# Designing a minibinder against a BRCT domain-containing protein

The target, from Metamycoplasma equirhinis: MYKHKEELEKISNMGKKFIEKLLNNIEEVKNISFHKTLYSLGIKHIGIRASKLISKEVNSFKELINYDSNQFINIVDIGPKSVESLITYLEKNKEFLFYLDEYLNYEQKENKTNKLENLIFVITGTLSKPRNYFEKDIENNGGKISNSVSKKTSYLLCGENPGSKLIEAQKYNIKVIDKNEFKKFLEK

The starting binder, 91 residues long: SNLSEEELEEEIKKLREIFFELQELLEEMKKGKFDKKKLKKIMKKAEKFPEAKDFLDFFKKVVKEGDEEAIFKMAFLLRAIILILIVLRMN

Co-folded model of the target and the binder:
């Protein structure tokens, strides 16, 4: 029993050392893409498109396993069979997935940048996602949110049925953008 | 990379085969159904990838000693290594 336990601990430590060496030998400063890691697992009904959609919401397997499955159907826009396959895989493979998280440094969602520094946004109308998602994207990239349009406003992020804020933006000659144009500001 | 897209895709295909065979082996071992011959075939395929060589040399010693729980842990680790090799080649 004690010899057996010592052998298993030696294997675990050797595994950790080998993986660290492997990652160091390839590129010390580069991080691994989470969506490519997720795709590489080969989960039934989870292709590259679904992996990218999932990776917009989470950036690790710990986050993914803890994500509210009911919210998944409404937010990630993947079919019910894909959600079922994903949940089943996560439950059966939790130990392996947590092991990967321990050793892999995933690319941050481009997230903590200054691409929008000194830019002030006002959001109006109905967008494809809750307003908080766009607010987080703006703040994570160095931008600011305002509740009202003024001469200091840089852009109006405009969804469906925008109301009086569109009129105010036009009055002040504020640039009006949709979600697709906003996404282009954040392209790598 | 200096490798062609076709060469990288072929390597990824071979690594994916190893990855899924290891998953199947590990699932069978959890059910008490260990196929040592199948493991040795998987390890032979993995030997074609130099990055795994030192790990596989150690794994062979563990297989020779025959401790099934130790073998399971080594196969689990090999599967993680293979996944990392797949992901690194997709860049």
């Amino acid at each position: 029993m004690y010899k057996h336990k010592e052998e298993l601990e030696k294997i675990s430590n050797m595994g950790k050392k080998f993986i660290e060496k492997l990652l160091n030998n390839i590129e010390e400063v580069k991080n691994i893409s989470f969506h490519k890691t997720l795709y590489s697992l080969g989960i039934k009904h989870i292709g590259i498109r679904a992996s990218k959609l999932i990776s917009k919401e989470v950036n690790s397997f710990k986050e993914l396993i803890n994500y509210d499955s009911n919210q998944f159907i409404n937010i990630v826009d993947i079919g019910p069979k894909s959600v079922e396959s994903l949940i089943t895989y996560l439950e059966k493979n939790k130990e392996f997935l947590f092991y990967l998280d321990e050793y892999l440094n995933y690319e941050q969602k481009e997230n903590k940048t200054n691409k929008l520094e000194n830019l002030i946004f006002v959001i109006t109308g109905t967008l494809s996602k809750p307003r908080n998602y766009f607010e987080k994207d703006i703040e994570n990239n160095g931008g600011k949110i305002s509740n009202s349009v003024s001469k200091k406003t840089s852009y109006l992020l405009c969804g469906e049925n925008p109301g009086s804020k569109l009129i105010e933006a036009q009055k002040y000659n504020i640039k009006v953008i949709d979600k697709n144009e906003f996404k282009k500001f954040l392209e790598k | 990379s200096n490798l062609s897209e076709e060469e990288l895709e072929e390597e990824i295909k071979k690594l994916r085969e190893i990855f899924f065979e290891l998953q199947e082996l590990l699932e069978e071992m959890k059910k008490g159904k260990f196929d040592k011959k199948k493991l040795k075939k998987i390890m032979k395929k993995a030997e074609k990838f130099p990055e795994a060589k030192d790990f596989l040399d150690f794994f062979k010693k563990v297989v020779k000693e025959g401790d099934e729980e130790a073998i399971f842990k080594m196969a689990f680790l090999l599967r993680a290594i293979i996944l990392i090799l797949i992901v690194l080649r997709m860049n």

The site is largely helical and nonpolar. The binder's helices 3 and 4 cover target Ile11, Met14, Phe18 and Leu22. Helix 4 also meets target Phe96 and Tyr99 and reaches Ile32 and Thr37, while helix 1 lies by Ser40 and Leu41. Every structure and binding outcome here is computed, not measured.

## 1. R16E+V87K

Binder Arg16 hydrogen-bonds to the backbone of target Ser40, and binder Val87 rests on target Ile32 and Thr37. Is it correct to say that R16E+V87K outperforms the starting design?

No, it is predicted to do far worse, and no reliable pose emerges. Glutamate cannot donate arginine's hydrogen bond, and lysine brings charge to a largely nonpolar spot, so either could be responsible.

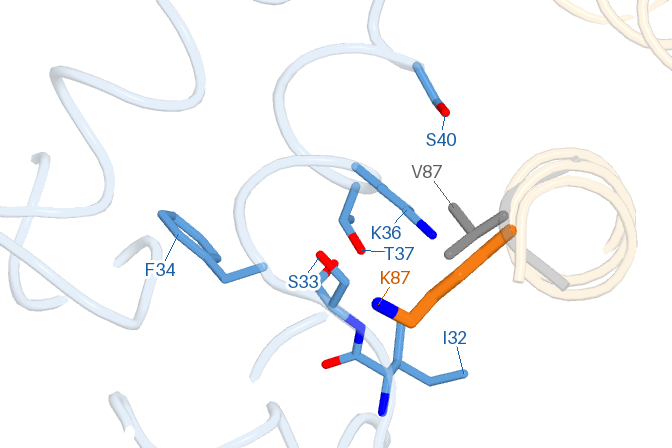
V87K laid onto the earlier pose near target Ile32 and Thr37, with the old side chain gray, the new one orange and target residues blue. The close-ups each come from a single predicted structure, whose polar contacts are dashed; the description keeps to bonds found in a majority of the models.

## 2. F19I+A80M

Binder Phe19 touches target Leu41 and Phe96, and binder Ala80 touches target Phe96 and Tyr99. Would F19I+A80M be expected to raise or lower binding?

Neither, most likely. Met80 additionally reaches target Ile19 and Tyr103, but Ile19 of the binder finds no steady partner, and its Arg16 loses the hydrogen bond. Gains and losses may cancel, and the start remains the running best.

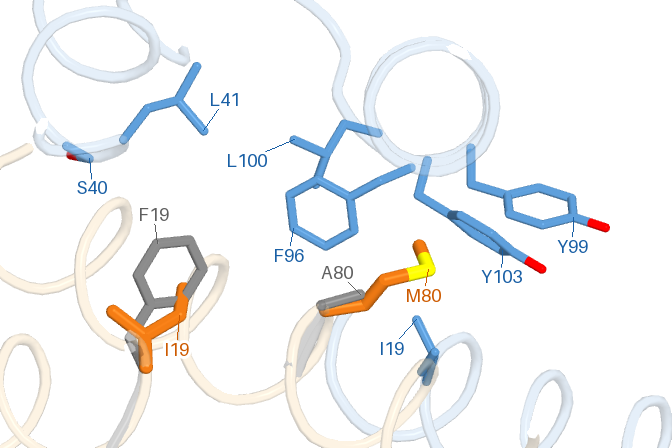
F19I and A80M with target Leu41, Phe96, Tyr99 and Tyr103.

## 3. E65K

Binder Glu65 sits near the like-charged target Glu7. Does E65K outperform the running best?

No, they are predicted to perform alike, and the mutation is not kept. Lys65 does form a salt bridge with target Glu7, but such pairs may gain little when water competes for both charges.

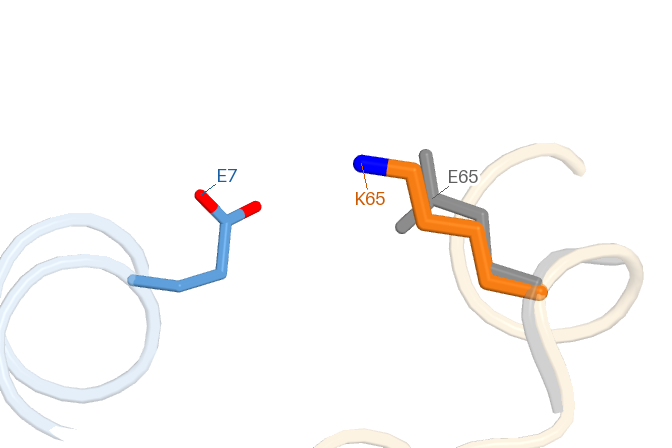
E65K beside target Glu7, with the old binder laid onto the new pose.

## 4. R79K+L88K

Binder Arg79 hydrogen-bonds to target Tyr89 and leans on Phe96, while binder Leu88 touches target Ile26 and Ile32. Does R79K+L88K do anything to binding at all?

Yes, it strengthens predicted binding and becomes the running best. Lys79 keeps only the Phe96 contact, and Lys88 lies against target Glu28. The pose shifts, pairing binder Lys30 with target Glu95. Lysine may suit that acidic neighbor at 88, but neither mutation can be credited alone.

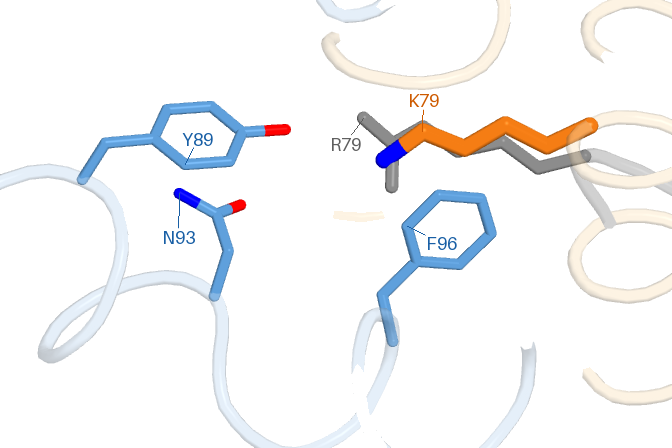
R79K with target Tyr89, Asn93 and Phe96.

## 5. R16L

Binder Arg16 still bonds to the backbone of target Ser40. Would R16L be a stronger or a weaker candidate?

Far weaker, the prediction says. Leu16 only grazes Ser40, and the binder shifts. Leucine has no side-chain donor, and since this mutation comes alone, it suggests that arginine's hydrogen bond anchors helix 1.

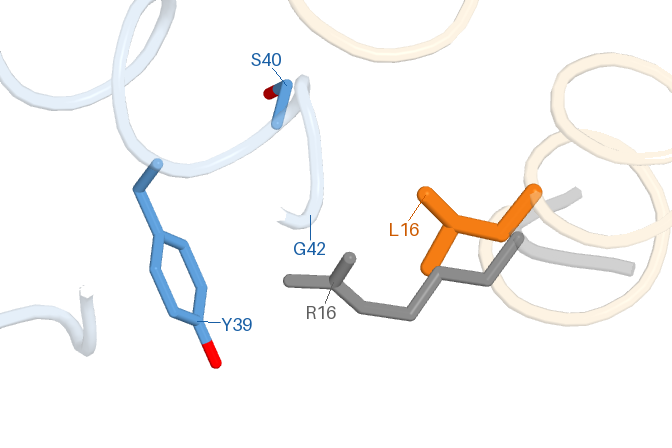
R16L near target Tyr39, Ser40 and Gly42.

## 6. F58E+K88L

Binder Phe58 covers target Ile11 and Phe18, and binder Lys88 lies against target Glu28. Is it correct to say that F58E+K88L outperforms the running best?

No, predicted performance is on par, and neither mutation is kept. In a shifted pose, Glu58 touches target Met14 and Leu88 returns to target Ile26. The ring at 58 may be dispensable, though the second mutation could mask a cost.

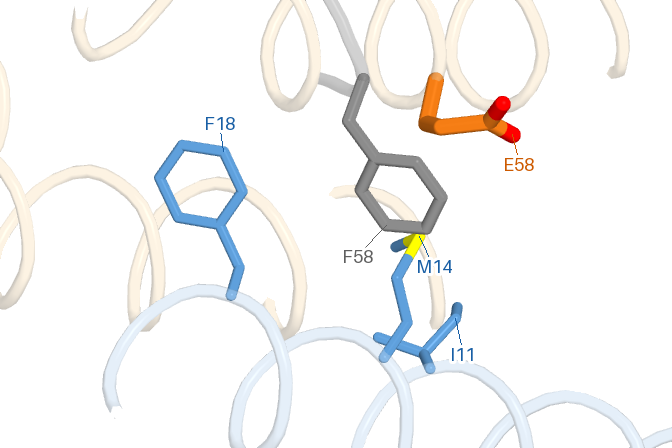
F58E with target Ile11, Met14 and Phe18.

## 7. I81W

Binder Ile81 nestles against target Leu23 and Ile26. Would I81W be expected to raise or lower binding?

Lower it, most likely. Trp81 trades both nonpolar partners for the polar target Asn25, suggesting that its broad ring does not fit where isoleucine sits.

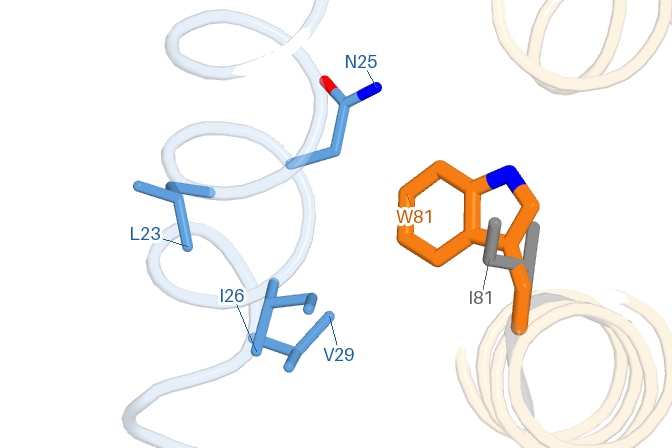
I81W among target Leu23, Asn25 and Ile26.

## 8. F19D+K88L

Binder Phe19 rests on target Leu41 and Phe96, and binder Lys88 on target Glu28. Does F19D+K88L outperform the running best?

No, it underperforms in the prediction. The pose moves, Asp19 hardly reaches target Leu41, and Leu88 meets target Ile26. Because K88L also appears in the neutral design 6, suspicion falls on putting a short, charged residue against a nonpolar patch.

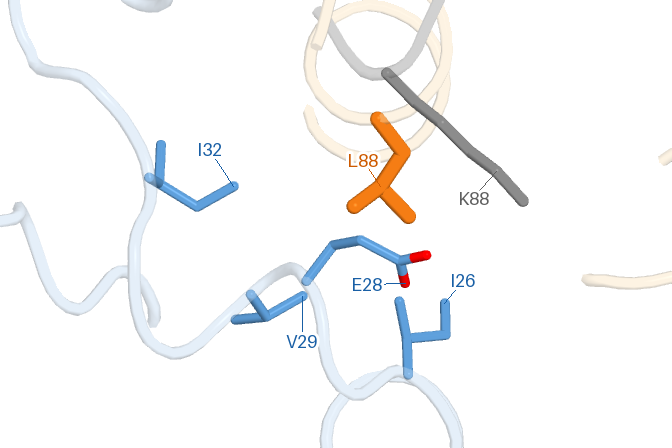
K88L near target Ile26, Glu28 and Ile32.

## 9. R16L+I81L

Binder Arg16 holds the backbone of target Ser40, and binder Ile81 contacts target Leu23 and Ile26. Does R16L+I81L do anything to binding?

Yes, it greatly weakens predicted binding. Leu16 again loses the hydrogen bond, while Leu81 meets target Ile19 and Leu22 in a shifted pose. R16L alone produces a similarly large drop, so we learn little about leucine at 81.

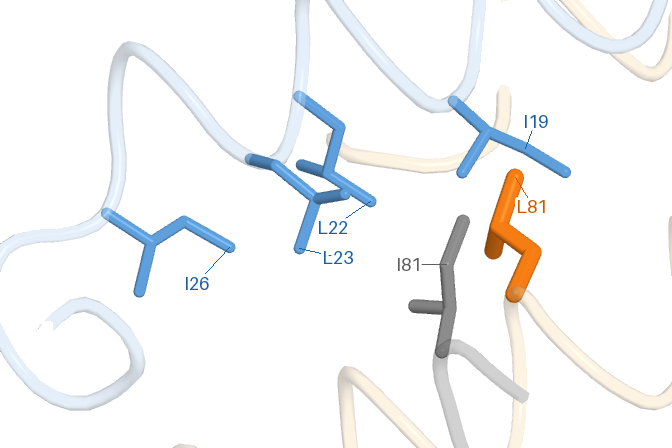
I81L with target Ile19, Leu22, Leu23 and Ile26.

## 10. K79N+V87A

Binder Lys79 lies on target Phe96, and binder Val87 meets target Ile32, Lys36 and Thr37. Would K79N+V87A be a stronger or a weaker candidate?

Much weaker, by prediction. The pose shifts, and Asn79 still touches Phe96, but Ala87 only brushes its target neighbors. An underfilled space at 87 is a plausible cause, although the lost charge at 79 could also matter.

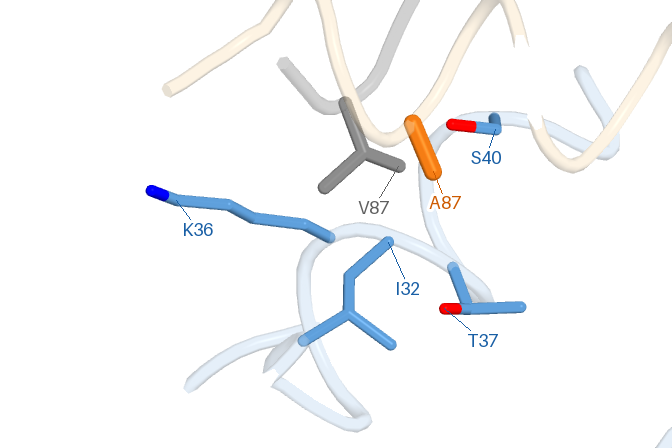
V87A beside target Ile32, Lys36, Thr37 and Ser40.

## 11. L83F

Binder Leu83 sits among target Thr37, Ser40, Leu41 and Leu100. Is it correct to say that L83F outperforms the running best?

Yes, it is predicted to, and it becomes the running best. Phe83 has the same partners, so its larger ring probably fills the pocket more completely. The pose shifts and binder Lys30 loses its salt bridge to target Glu95, which therefore seems inessential.

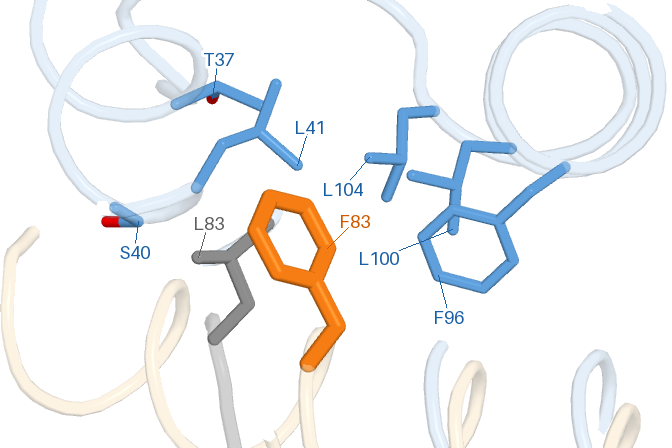
L83F among target Thr37, Ser40, Leu41 and Leu100.

## 12. L77F+K79W

Binder Leu77 touches target Ile11, Gly15 and Tyr99, and binder Lys79 touches target Phe96. Would L77F+K79W be expected to raise or lower binding?

Lower it sharply, most likely. Phe77 meets target Ser12, Gly15, Lys16 and Ile19, and Trp79 adds target Leu100. Meanwhile binder Phe55 and Met74 both leave target Met14. The added bulk may disturb neighboring packing, though we cannot say which ring is responsible.

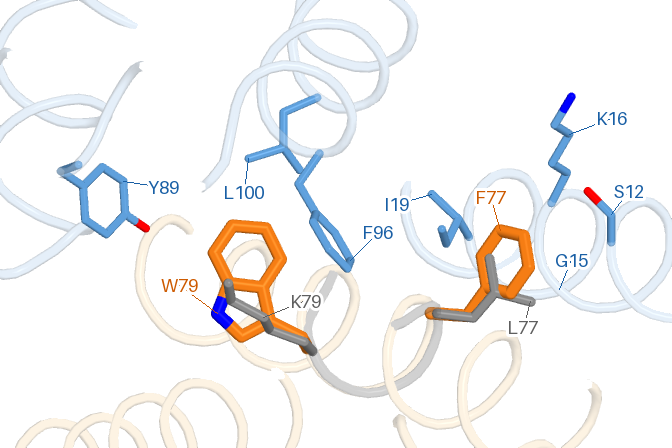
L77F and K79W with target Gly15, Ile19, Phe96 and Leu100.

## 13. L77R

Binder Leu77 occupies the space by target Ile11, Gly15 and Tyr99. Does L77R outperform the running best?

No, it is predicted to underperform. Arg77 hydrogen-bonds to target Ser12 and Tyr99 but gives up Ile11, and binder Phe55 and Met74 again leave target Met14. Both larger replacements at 77 share that pattern, suggesting limited room, and burying a charge may add to the cost.

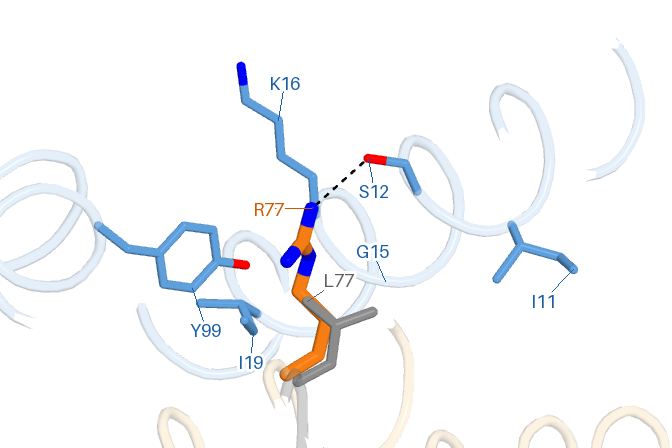
L77R with target Ile11, Ser12, Gly15 and Tyr99.

## 14. K79R+V87L

Binder Lys79 contacts target Phe96, and binder Val87 contacts target Ile32 and Thr37. Does K79R+V87L do anything to binding?

Yes, it strengthens predicted binding and takes over as the running best. The restored Arg79 keeps Phe96 and hydrogen-bonds to target Tyr89 and Asn93. Leu87 keeps valine's partners and also reaches target Val29 and Leu104. Better hydrogen bonding and fuller packing may both contribute.

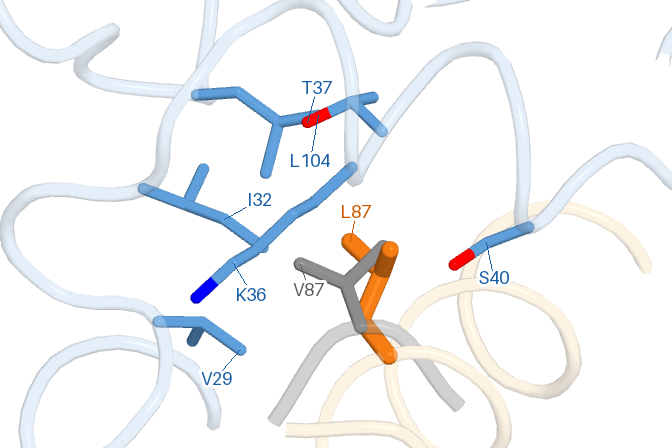
V87L among target Val29, Ile32, Thr37 and Leu104.

## 15. E51F+A52I

Binder Glu51 rests on target Leu22, and binder Ala52 just brushes target Phe18. Would E51F+A52I be a stronger or a weaker candidate?

Far weaker, according to the prediction. Phe51 spreads over target Phe18, Lys21, Leu22 and Asn25, while Ile52 has no lasting target contact. The binder shifts and loses its hydrogen bonds to target Ser40 and His4, so local packing seems to come at the expense of distant anchors.

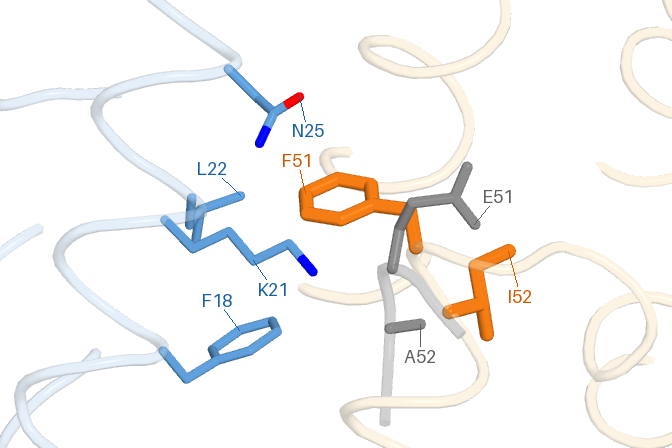
E51F and A52I near target Phe18, Lys21, Leu22 and Asn25.

## 16. R79M+L85I

Binder Arg79 bonds to target Tyr89 and Asn93 and lies on Phe96, while binder Leu85 touches target Leu22. Is it correct to say that R79M+L85I outperforms the running best?

No, it is predicted to fall far behind. Neither new residue holds a steady target contact. Methionine cannot replace arginine's hydrogen bonds, and isoleucine's different branching may put Leu22 out of reach. Either loss could matter.

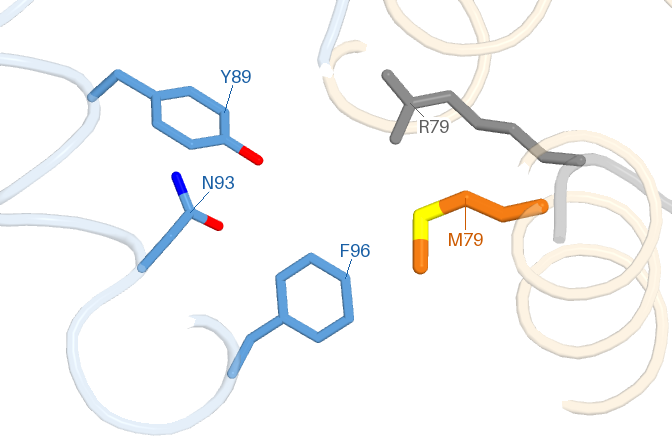
R79M with target Tyr89, Asn93 and Phe96.

## 17. E27K+F55Y

Binder Glu27 lightly touches target Lys92, and binder Phe55 covers target Met14 and Phe18. Would E27K+F55Y be expected to raise or lower binding?

Lower it, most likely. Lys27 now faces the like charge of Lys92. Tyr55 leaves Met14 and hydrogen-bonds to target Asn25 and the Leu22 backbone, while binder Asp67 loses its bond to target His4. Repulsion, the displaced ring or both could be responsible.

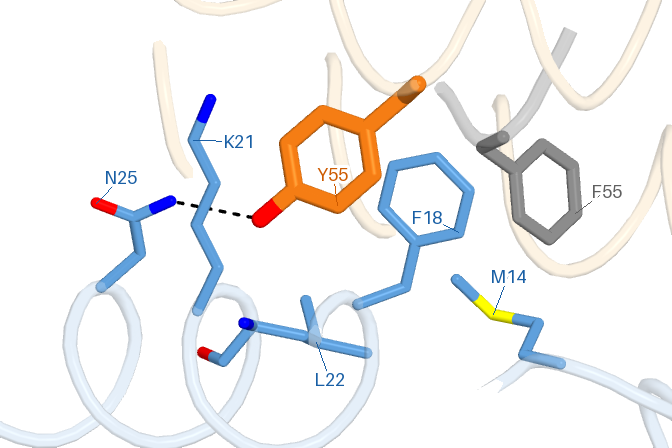
F55Y with target Met14, Phe18, Leu22 and Asn25.

## What this target wants

The best design overall is design 14, which differs from the start by L83F+V87L+L88K. It is predicted to bind far better, with a confidently modelled interface.

Its sequence: SNLSEEELEEEIKKLREIFFELQELLEEMKKGKFDKKKLKKIMKKAEKFPEAKDFLDFFKKVVKEGDEEAIFKMAFLLRAIIFILILKRMN

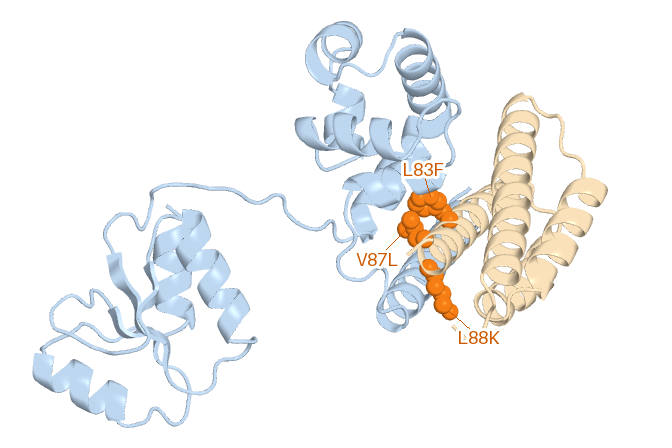
The final complex, target pale blue and binder pale orange, with side chains that differ from the start as orange spheres.

The predictions favor well-fitted nonpolar side chains along binder helix 4. Phenylalanine at 83 fills the pocket by target Leu41 and Leu100, the clearest single gain. Leucine at 87 suits target Val29, Ile32 and Leu104, although it arrives with a second mutation. Leucine at 77 and isoleucine at 81 fare better than the larger residues tried there. Binder Phe19, Phe55 and Phe76 cover further nonpolar surface, including target Met14, Phe18 and Phe96.

Around that core, the predictions favor arginine at 16, bonded to the target's Ser40 backbone, and a basic residue at 79, where arginine reaches target Tyr89 and Asn93. Binder Asp67 and Glu69 hold target His4. Lysine at 88 is retained, but its own contribution is uncertain.

The predictions argue against removing Arg16 or enlarging 77 and 81. Less certainly, since these mutations come in pairs, they disfavor charge at 19 or 87, shrinking 87, and added bulk at 51 and 52. New contacts appear to help only when the rest of the interface stays well seated.